Fitting a nanobody to a Roizmanbacteria transcriptional repressor

The surface of this transcriptional repressor from Candidatus Roizmanbacteria posed a familiar chemical problem: oily side chains lay among charged ones. Covering oily groups is favorable, but stripping water from polar groups is costly unless they find new partners, and a binder has to manage both at once.

The target sequence was: MTKIGYRFTRPRRLIFEVLEQHIKPVSTQDIFQFLKKRNKYIDLTSIYRTLDLMKKATIVNEIEFGDGKKRYELVKGKNHHHHLVCKNCGDVEDIEIREEKLMKALKIETDFKIEKHTLEFFGLCDKCK

The starting binder, a nanobody, was: QVQLQESGGGLVQAGGSLRLSCAASERISSFPVMGWFRQGPGKEREFAAAIVLFPGITYYADSVKGRFTISRDNDKNTVYLQMNSLKPDDTAVYYCAAARKYVRGEYPKPGNYDYWGQGTQVTVSS

Structure prediction before any mutation:
């Protein structure tokens, strides 16, 4: 009768647990390799479908850094999410920005109802600089 | 506004069982996280259990783990707390809570829940 629990809970639980164990955003290939190393095979199509469902359920953020790869993380904090991306090694770090101070400094004048923003900073990490 | 209504509280002898229910005024699928908190006499409100409704992952406070089970029934639009092997220390007002957003690691914090029920009293006598 009910479909909310989804009869395929094992793949969803495993993927959720991978995301919970990784603080930094991960790709579908990263998820695949992590599970494969633990002998817990879930094919890439099922991983994509599961991540799409989690994105629609607002549990997972999908992140694109312009390198053609989509990455995923569990939603962190109730504020906007911002990242530092190393152009050389691809390492990704979360940063916290004081949103009140940022918005005051930007002085955006608009009739729009702004609901969301993202800031991504690209450069070189300590190891690559 | 969203309303949460708890039921199933009462008086029970130690070792007994109770099942609490939390009915929501809108579909529970609109809440990524729902949970149960409790407040004993002279104590602060503390986390008991939570469920991430998709994909159905559950979390428990150490004090109730193995004895309490959180579950849901989407057809009845209800989240449950099955409480087994009850102890006098479980005596508390039990509150249902719901959040509009899932936030990693925040499920045990009362401040991350947007809506609360009125509470139902559970009293465990020895």
């Amino acid at each position: 009768m009910t479909k909310i629990g989804y009869r395929f809970t094992r793949p969803r639980r495993l993927i959720f647990e991978v995301l919970e164990q990784h603080i930094k955003p991960v790709s579908t290939q990263d998820i695949f390799q992590f599970l494969k190393k633990r002998n817990k095979y879930i094919d890439l199509t099922s991983i994509y479908r599961t991540l799409d469902l989690m994105k629609k359920a607002t549990i997972v953020n999908e992140i694109e850094f312009g390198d053609g790869k989509k990455r995923y993380e569990l939603v962190k904090g109730k504020n906007h999410h911002h990242h530092l991306v190393c152009k050389n090694c691809g390492d990704v770090e979360d940063i916290e920005i004081r949103e009140e101070k940022l918005m005051k400094a930007l002085k955006i004048e608009t009739d729009f109802k702004i609901e969301k923003h993202t800031l991504e900073f690209f450069g070189l990490c300590d190891k690559c600089k | 506004q969203v309303q949460l209504q708890e039921s199933g509280g009462g008086l029970v002898q130690a070792g007994g069982s109770l099942r609490l229910s939390c009915a929501a005024s809108e579909r529970i699928s609109s809440f990524p996280v729902m949970g149960w908190f409790r407040q004993g006499p002279g104590k602060e409100r503390e986390f008991a259990a939570a469920i991430v409704l998709f994909p159905g992952i559950t979390y428990y406070a150490d004090s109730v783990k193995g004895r309490f089970t959180i579950s849901r029934d989407n057809d009845k639009n209800t989240v449950y707390l099955q409480m087994n092997s009850l102890k006098p220390d479980d005596t508390a007002v039990y509150y249902c809570a719901a959040a509009r957003k899932y936030v990693r690691g925040e499920y045990p914090k009362p401040g991350n829940y947007d809506y609360w029920g009125q509470g139902t009293q559970v009293t465990v006598s020895s």

Structures and outcomes alike were computed rather than measured, so every effect on binding is a prediction. All mutations were in the binder's recognition loops (CDRs), and residues are numbered sequentially along each chain, not by an antibody scheme. The starting design, which the model could not place reliably on the target, served as the first running best.

The first mutant, with histidine in place of Pro32 in CDR1, seemed to hurt predicted binding. A rigid ring gave way to a polar aromatic one, but neither design docked convincingly, so no contact explained the loss.

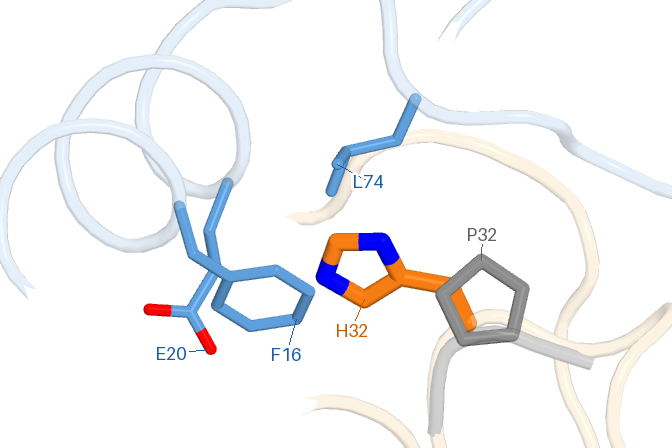
Histidine in place of Pro32 near target Phe16, Glu20 and Leu74, with the old binder laid onto the new pose, the old side chain gray, the new one orange and target residues blue. These views use one predicted model apiece and draw its polar contacts as dashes; the text goes by what most predictions agree on, which may be fewer bonds.

Tyrosine in place of Pro55, in CDR2, likely made a looser binder than the running best. The mutation added bulk and freed the backbone without settling the binder on the target.

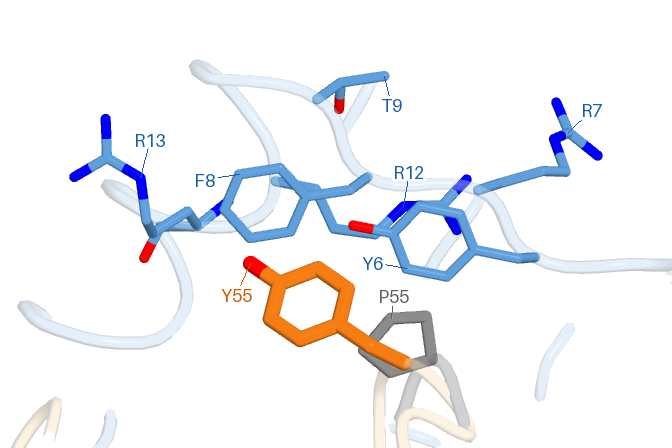
Tyrosine in place of Pro55 near target Thr9, Arg12 and Arg13, with the old binder laid onto the new pose.

The binder with phenylalanine in place of Gly56, also in CDR2, was a weaker predicted hit. Its placement stayed uncertain, though the loop may have needed a bend that glycine makes easily.

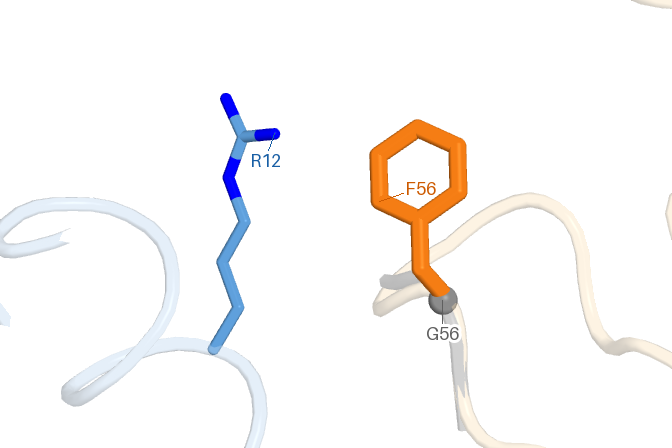
Phenylalanine in place of Gly56, with target Arg12.

Introducing isoleucine in place of Tyr102, in CDR3, was expected to lower binding. The side chain stayed greasy but lost its ring and hydroxyl, and there was no dependable interface to show which mattered.

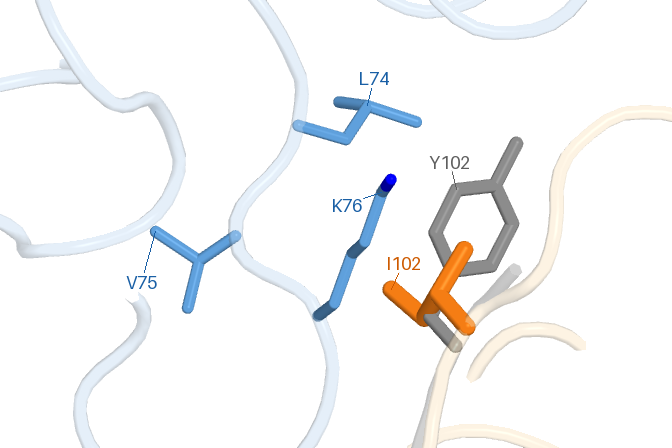
Isoleucine in place of Tyr102 near target Leu74, Val75 and Lys76, with the old binder laid onto the new pose.

Leucine in place of Tyr59, in CDR2, weakened modelled binding. Leucine's side chain cannot hydrogen bond, but no lost partner could be identified while the docking remained unresolved.

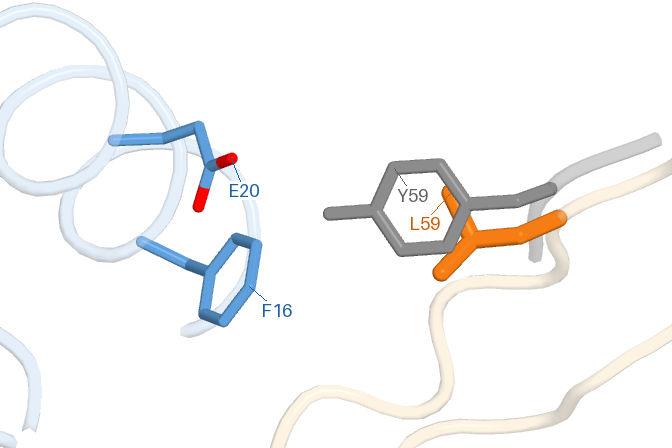
Leucine in place of Tyr59, with target Phe16 and Glu20.

What proline in place of Val103 did was lower predicted affinity. Proline restricts the backbone and removes its amide hydrogen, which may have disturbed CDR3, although the models offered no firm contacts.

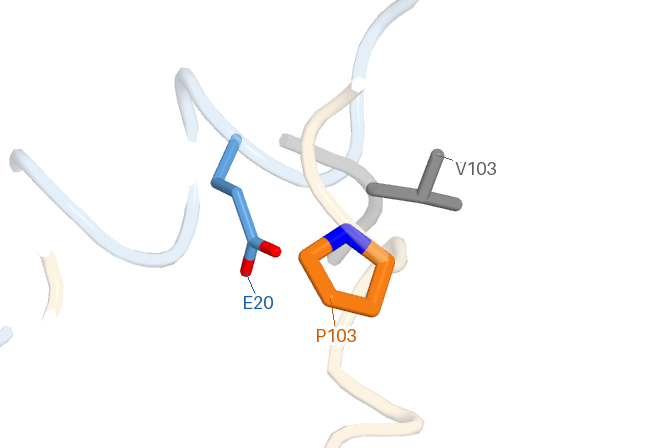
Proline in place of Val103 near target Glu20, with the old binder laid onto the new pose.

Serine in place of Lys101, in CDR3, appeared to hurt computed binding. A long, positive side chain became short and neutral, and the binder still had no settled position.

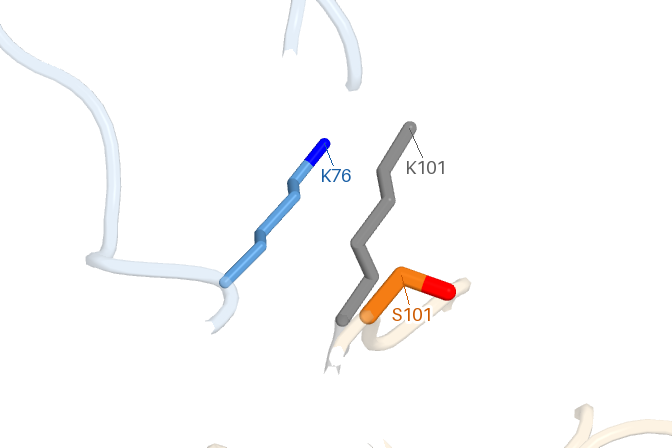
Serine in place of Lys101 near target Lys76, with the old binder laid onto the new pose.

Aspartate in place of Lys101 probably made a looser binder than the running best. With serine also worse, lysine's charge or length may have been useful, but no contact supported either idea.

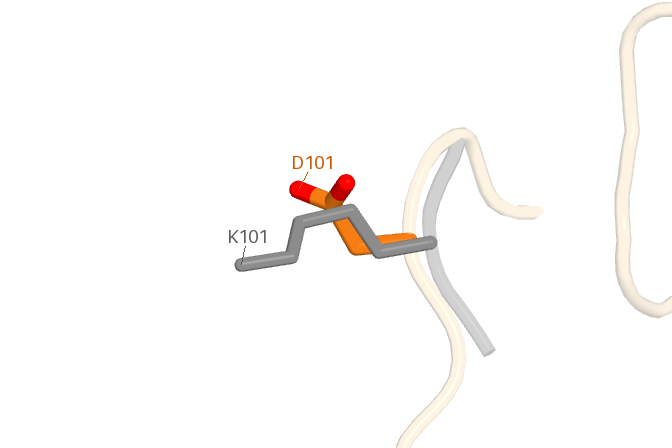
Aspartate in place of Lys101, with the old binder laid onto the new pose and no target residue close enough to draw.

The mutant with threonine in place of Tyr59 came out as a weaker predicted hit. Its docking was again uncertain, but a hydroxyl on a short side chain apparently could not stand in for tyrosine.

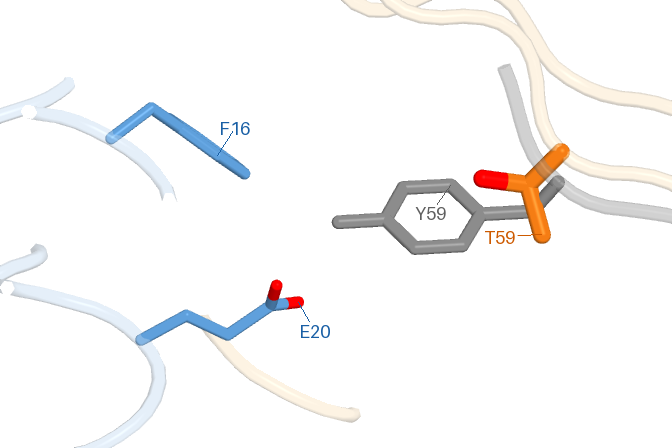
Threonine in place of Tyr59, with target Phe16 and Glu20.

Putting leucine in place of Tyr102 was predicted to lower binding. Like isoleucine, it offered a branched hydrocarbon instead of a flat ring and left the binder unplaced.

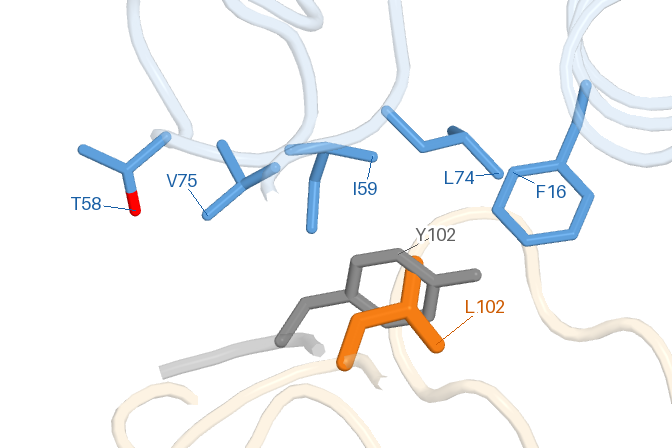
Leucine in place of Tyr102, with target Phe16, Ile59 and Leu74.

Lysine in place of Tyr59 had little effect on modelled binding and was not kept. No trustworthy interface emerged, but comparison with leucine and threonine suggested that a long side chain with a polar tip suited this position.

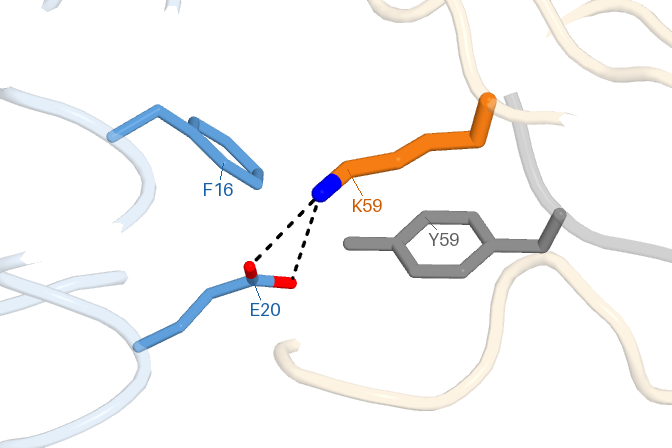
Lysine in place of Tyr59, with target Phe16 and Glu20.

As for threonine in place of Tyr113, late in CDR3, it lowered predicted affinity. The tyrosine may have supported the loop itself, but the uncertain structures left the cause open.

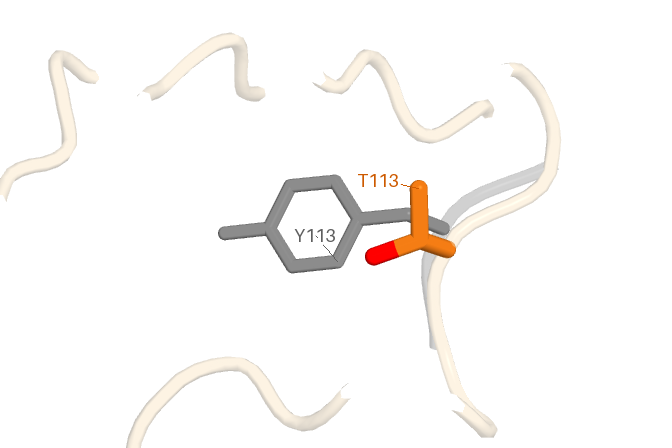
Threonine in place of Tyr113, with the old binder laid onto the new pose and no target residue close enough to draw.

Valine in place of Tyr102 seemed to hurt predicted binding. There were still no reliable contacts to compare, but valine, leucine and isoleucine all falling short pointed to something particular to tyrosine.

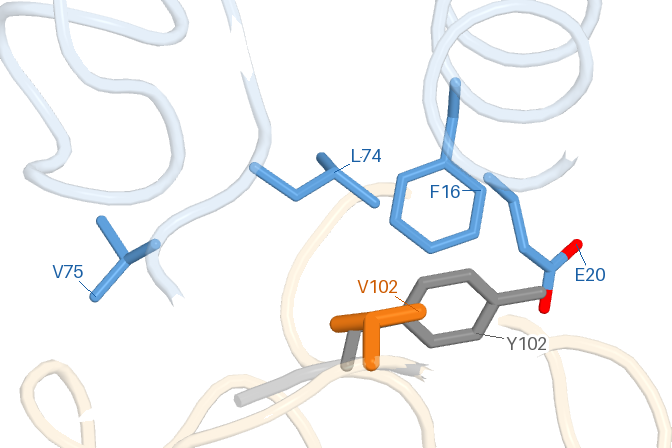
Valine in place of Tyr102 near target Phe16, Glu20 and Leu74, with the old binder laid onto the new pose.

Threonine in place of Ile57, in CDR2, likely made a tighter binder, and this mutant became the running best. The model now placed the nanobody credibly, with Thr57 resting against Phe16 on a target helix. Threonine is branched like isoleucine but smaller and more polar, so it may have fitted better beside the ring while tolerating nearby water. With no reliable earlier pose to compare, this remained an inference.

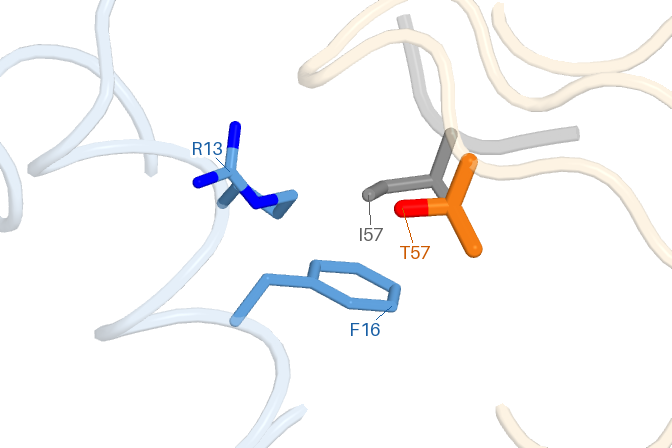
Threonine in place of Ile57, with target Arg13 and Phe16.

The binder with tyrosine in place of Arg104, in CDR3, was a far weaker predicted hit than the new running best. The arginine had hydrogen bonded to the backbone of target Leu19 and Glu20 and lain against target Glu20, Ile23 and Leu74, while its own backbone bonded to that of target Val75. With tyrosine, the docking became uncertain again. Arginine's flexible, positive side chain can donate hydrogen bonds to the carbonyls exposed at a helix end, a role that tyrosine probably could not fill.

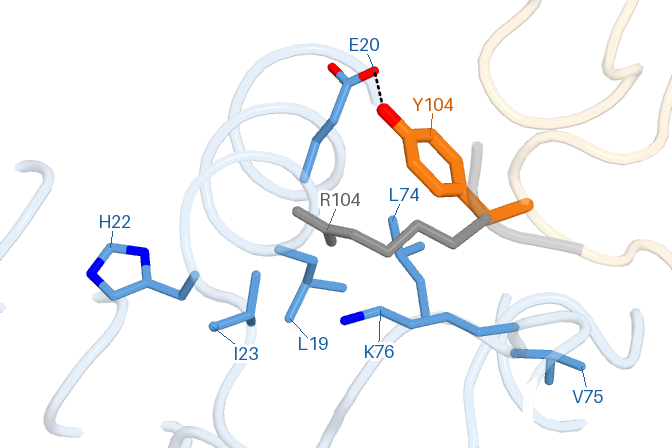
Tyrosine in place of Arg104, with target Leu19, Glu20, Ile23, Leu74 and Val75.

Introducing leucine in place of Tyr102, now alongside Thr57, was predicted to lower binding sharply. The tyrosine had nestled against target Phe16, Ile59 and Leu74, whereas the mutant could no longer be positioned with confidence. A broad aromatic ring presumably spanned this oily patch better than a smaller branched chain, in keeping with the earlier mutants here.

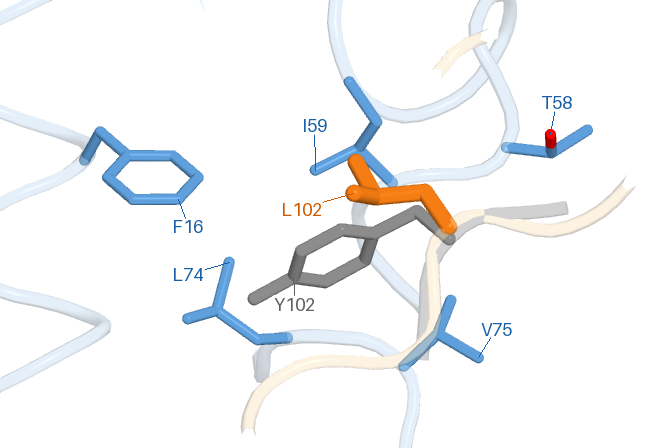
Leucine in place of Tyr102 near target Phe16, Ile59 and Leu74, with the mutant laid onto the earlier design's pose.

Valine in place of Pro55 improved modelled binding and joined Thr57 in the running best. Proline had touched target Arg12, Arg13 and Phe16, and valine kept Arg12 and Phe16 but lost Arg13. The gains came nearby, where binder Val52 met target Phe16 and the backbone of binder Phe54 hydrogen bonded to target Arg12. Valine may have let the loop settle while staying compact, unlike the tyrosine tried in the starting design.

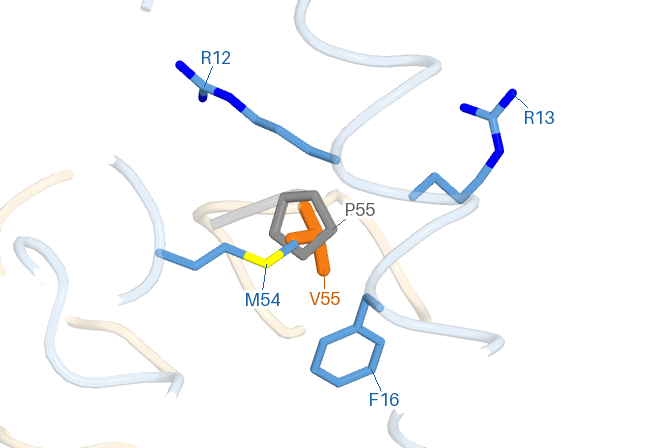
Valine in place of Pro55, with target Arg12, Arg13, Phe16 and Met54.

What asparagine in place of Pro32 did was raise predicted affinity, and it too was kept. Proline had made no lasting contact, whereas asparagine hydrogen bonded to target Thr58 and the backbone of target Ala57. Its small amide, both donor and acceptor, probably matched this spot where a helix gives way to a loop. Histidine had fared worse here in the starting design, so size or background may have mattered besides polarity.

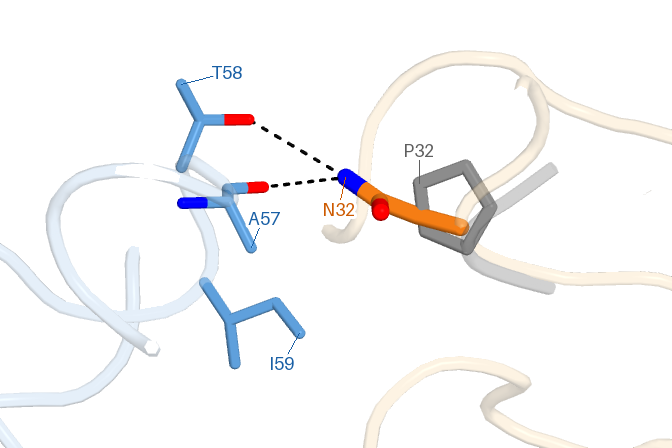
Asparagine in place of Pro32, with target Ala57, Thr58 and Ile59.

The best design overall carried Asn32, Val55 and Thr57. It was predicted to bind far better than the start, though its modelled interface was only moderately certain.

Its sequence was: QVQLQESGGGLVQAGGSLRLSCAASERISSFNVMGWFRQGPGKEREFAAAIVLFVGTTYYADSVKGRFTISRDNDKNTVYLQMNSLKPDDTAVYYCAAARKYVRGEYPKPGNYDYWGQGTQVTVSS

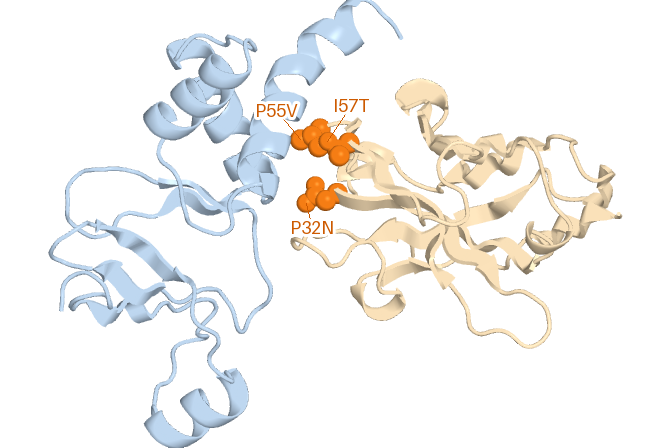
The whole final complex, with the target pale blue, the binder pale orange and side chains that differ from the start as orange spheres.

The predictions favored a binder that covered the target's oily patch and hydrogen bonded around its rim. The strongest evidence was for binder Tyr102, an aromatic ring over target Phe16, Ile59 and Leu74, and binder Arg104, a long donor that finally reached the backbone of target Leu19, Glu20 and His22. They also favored compact side chains at binder positions 55 and 57 beside target Phe16, and a small amide at binder position 32 facing target Ala57 and Thr58.

Other contacts were less well tested. Binder Phe54, never mutated, lay against target Arg12, Leu53, Met54, Ala57 and Ile59. Binder Tyr59 hydrogen bonded to target Glu20, consistent with a preference for length and a polar tip, and binder Val103 leaned on target Lys76.

Above all, the predictions argued against trading the ring at binder position 102 for a branched hydrocarbon, or Arg104 for tyrosine. More tentatively, since these mutants never docked reliably, they disfavored large rings at binder positions 55 and 56, proline at 103, and shorter side chains at 59, 101 and 113.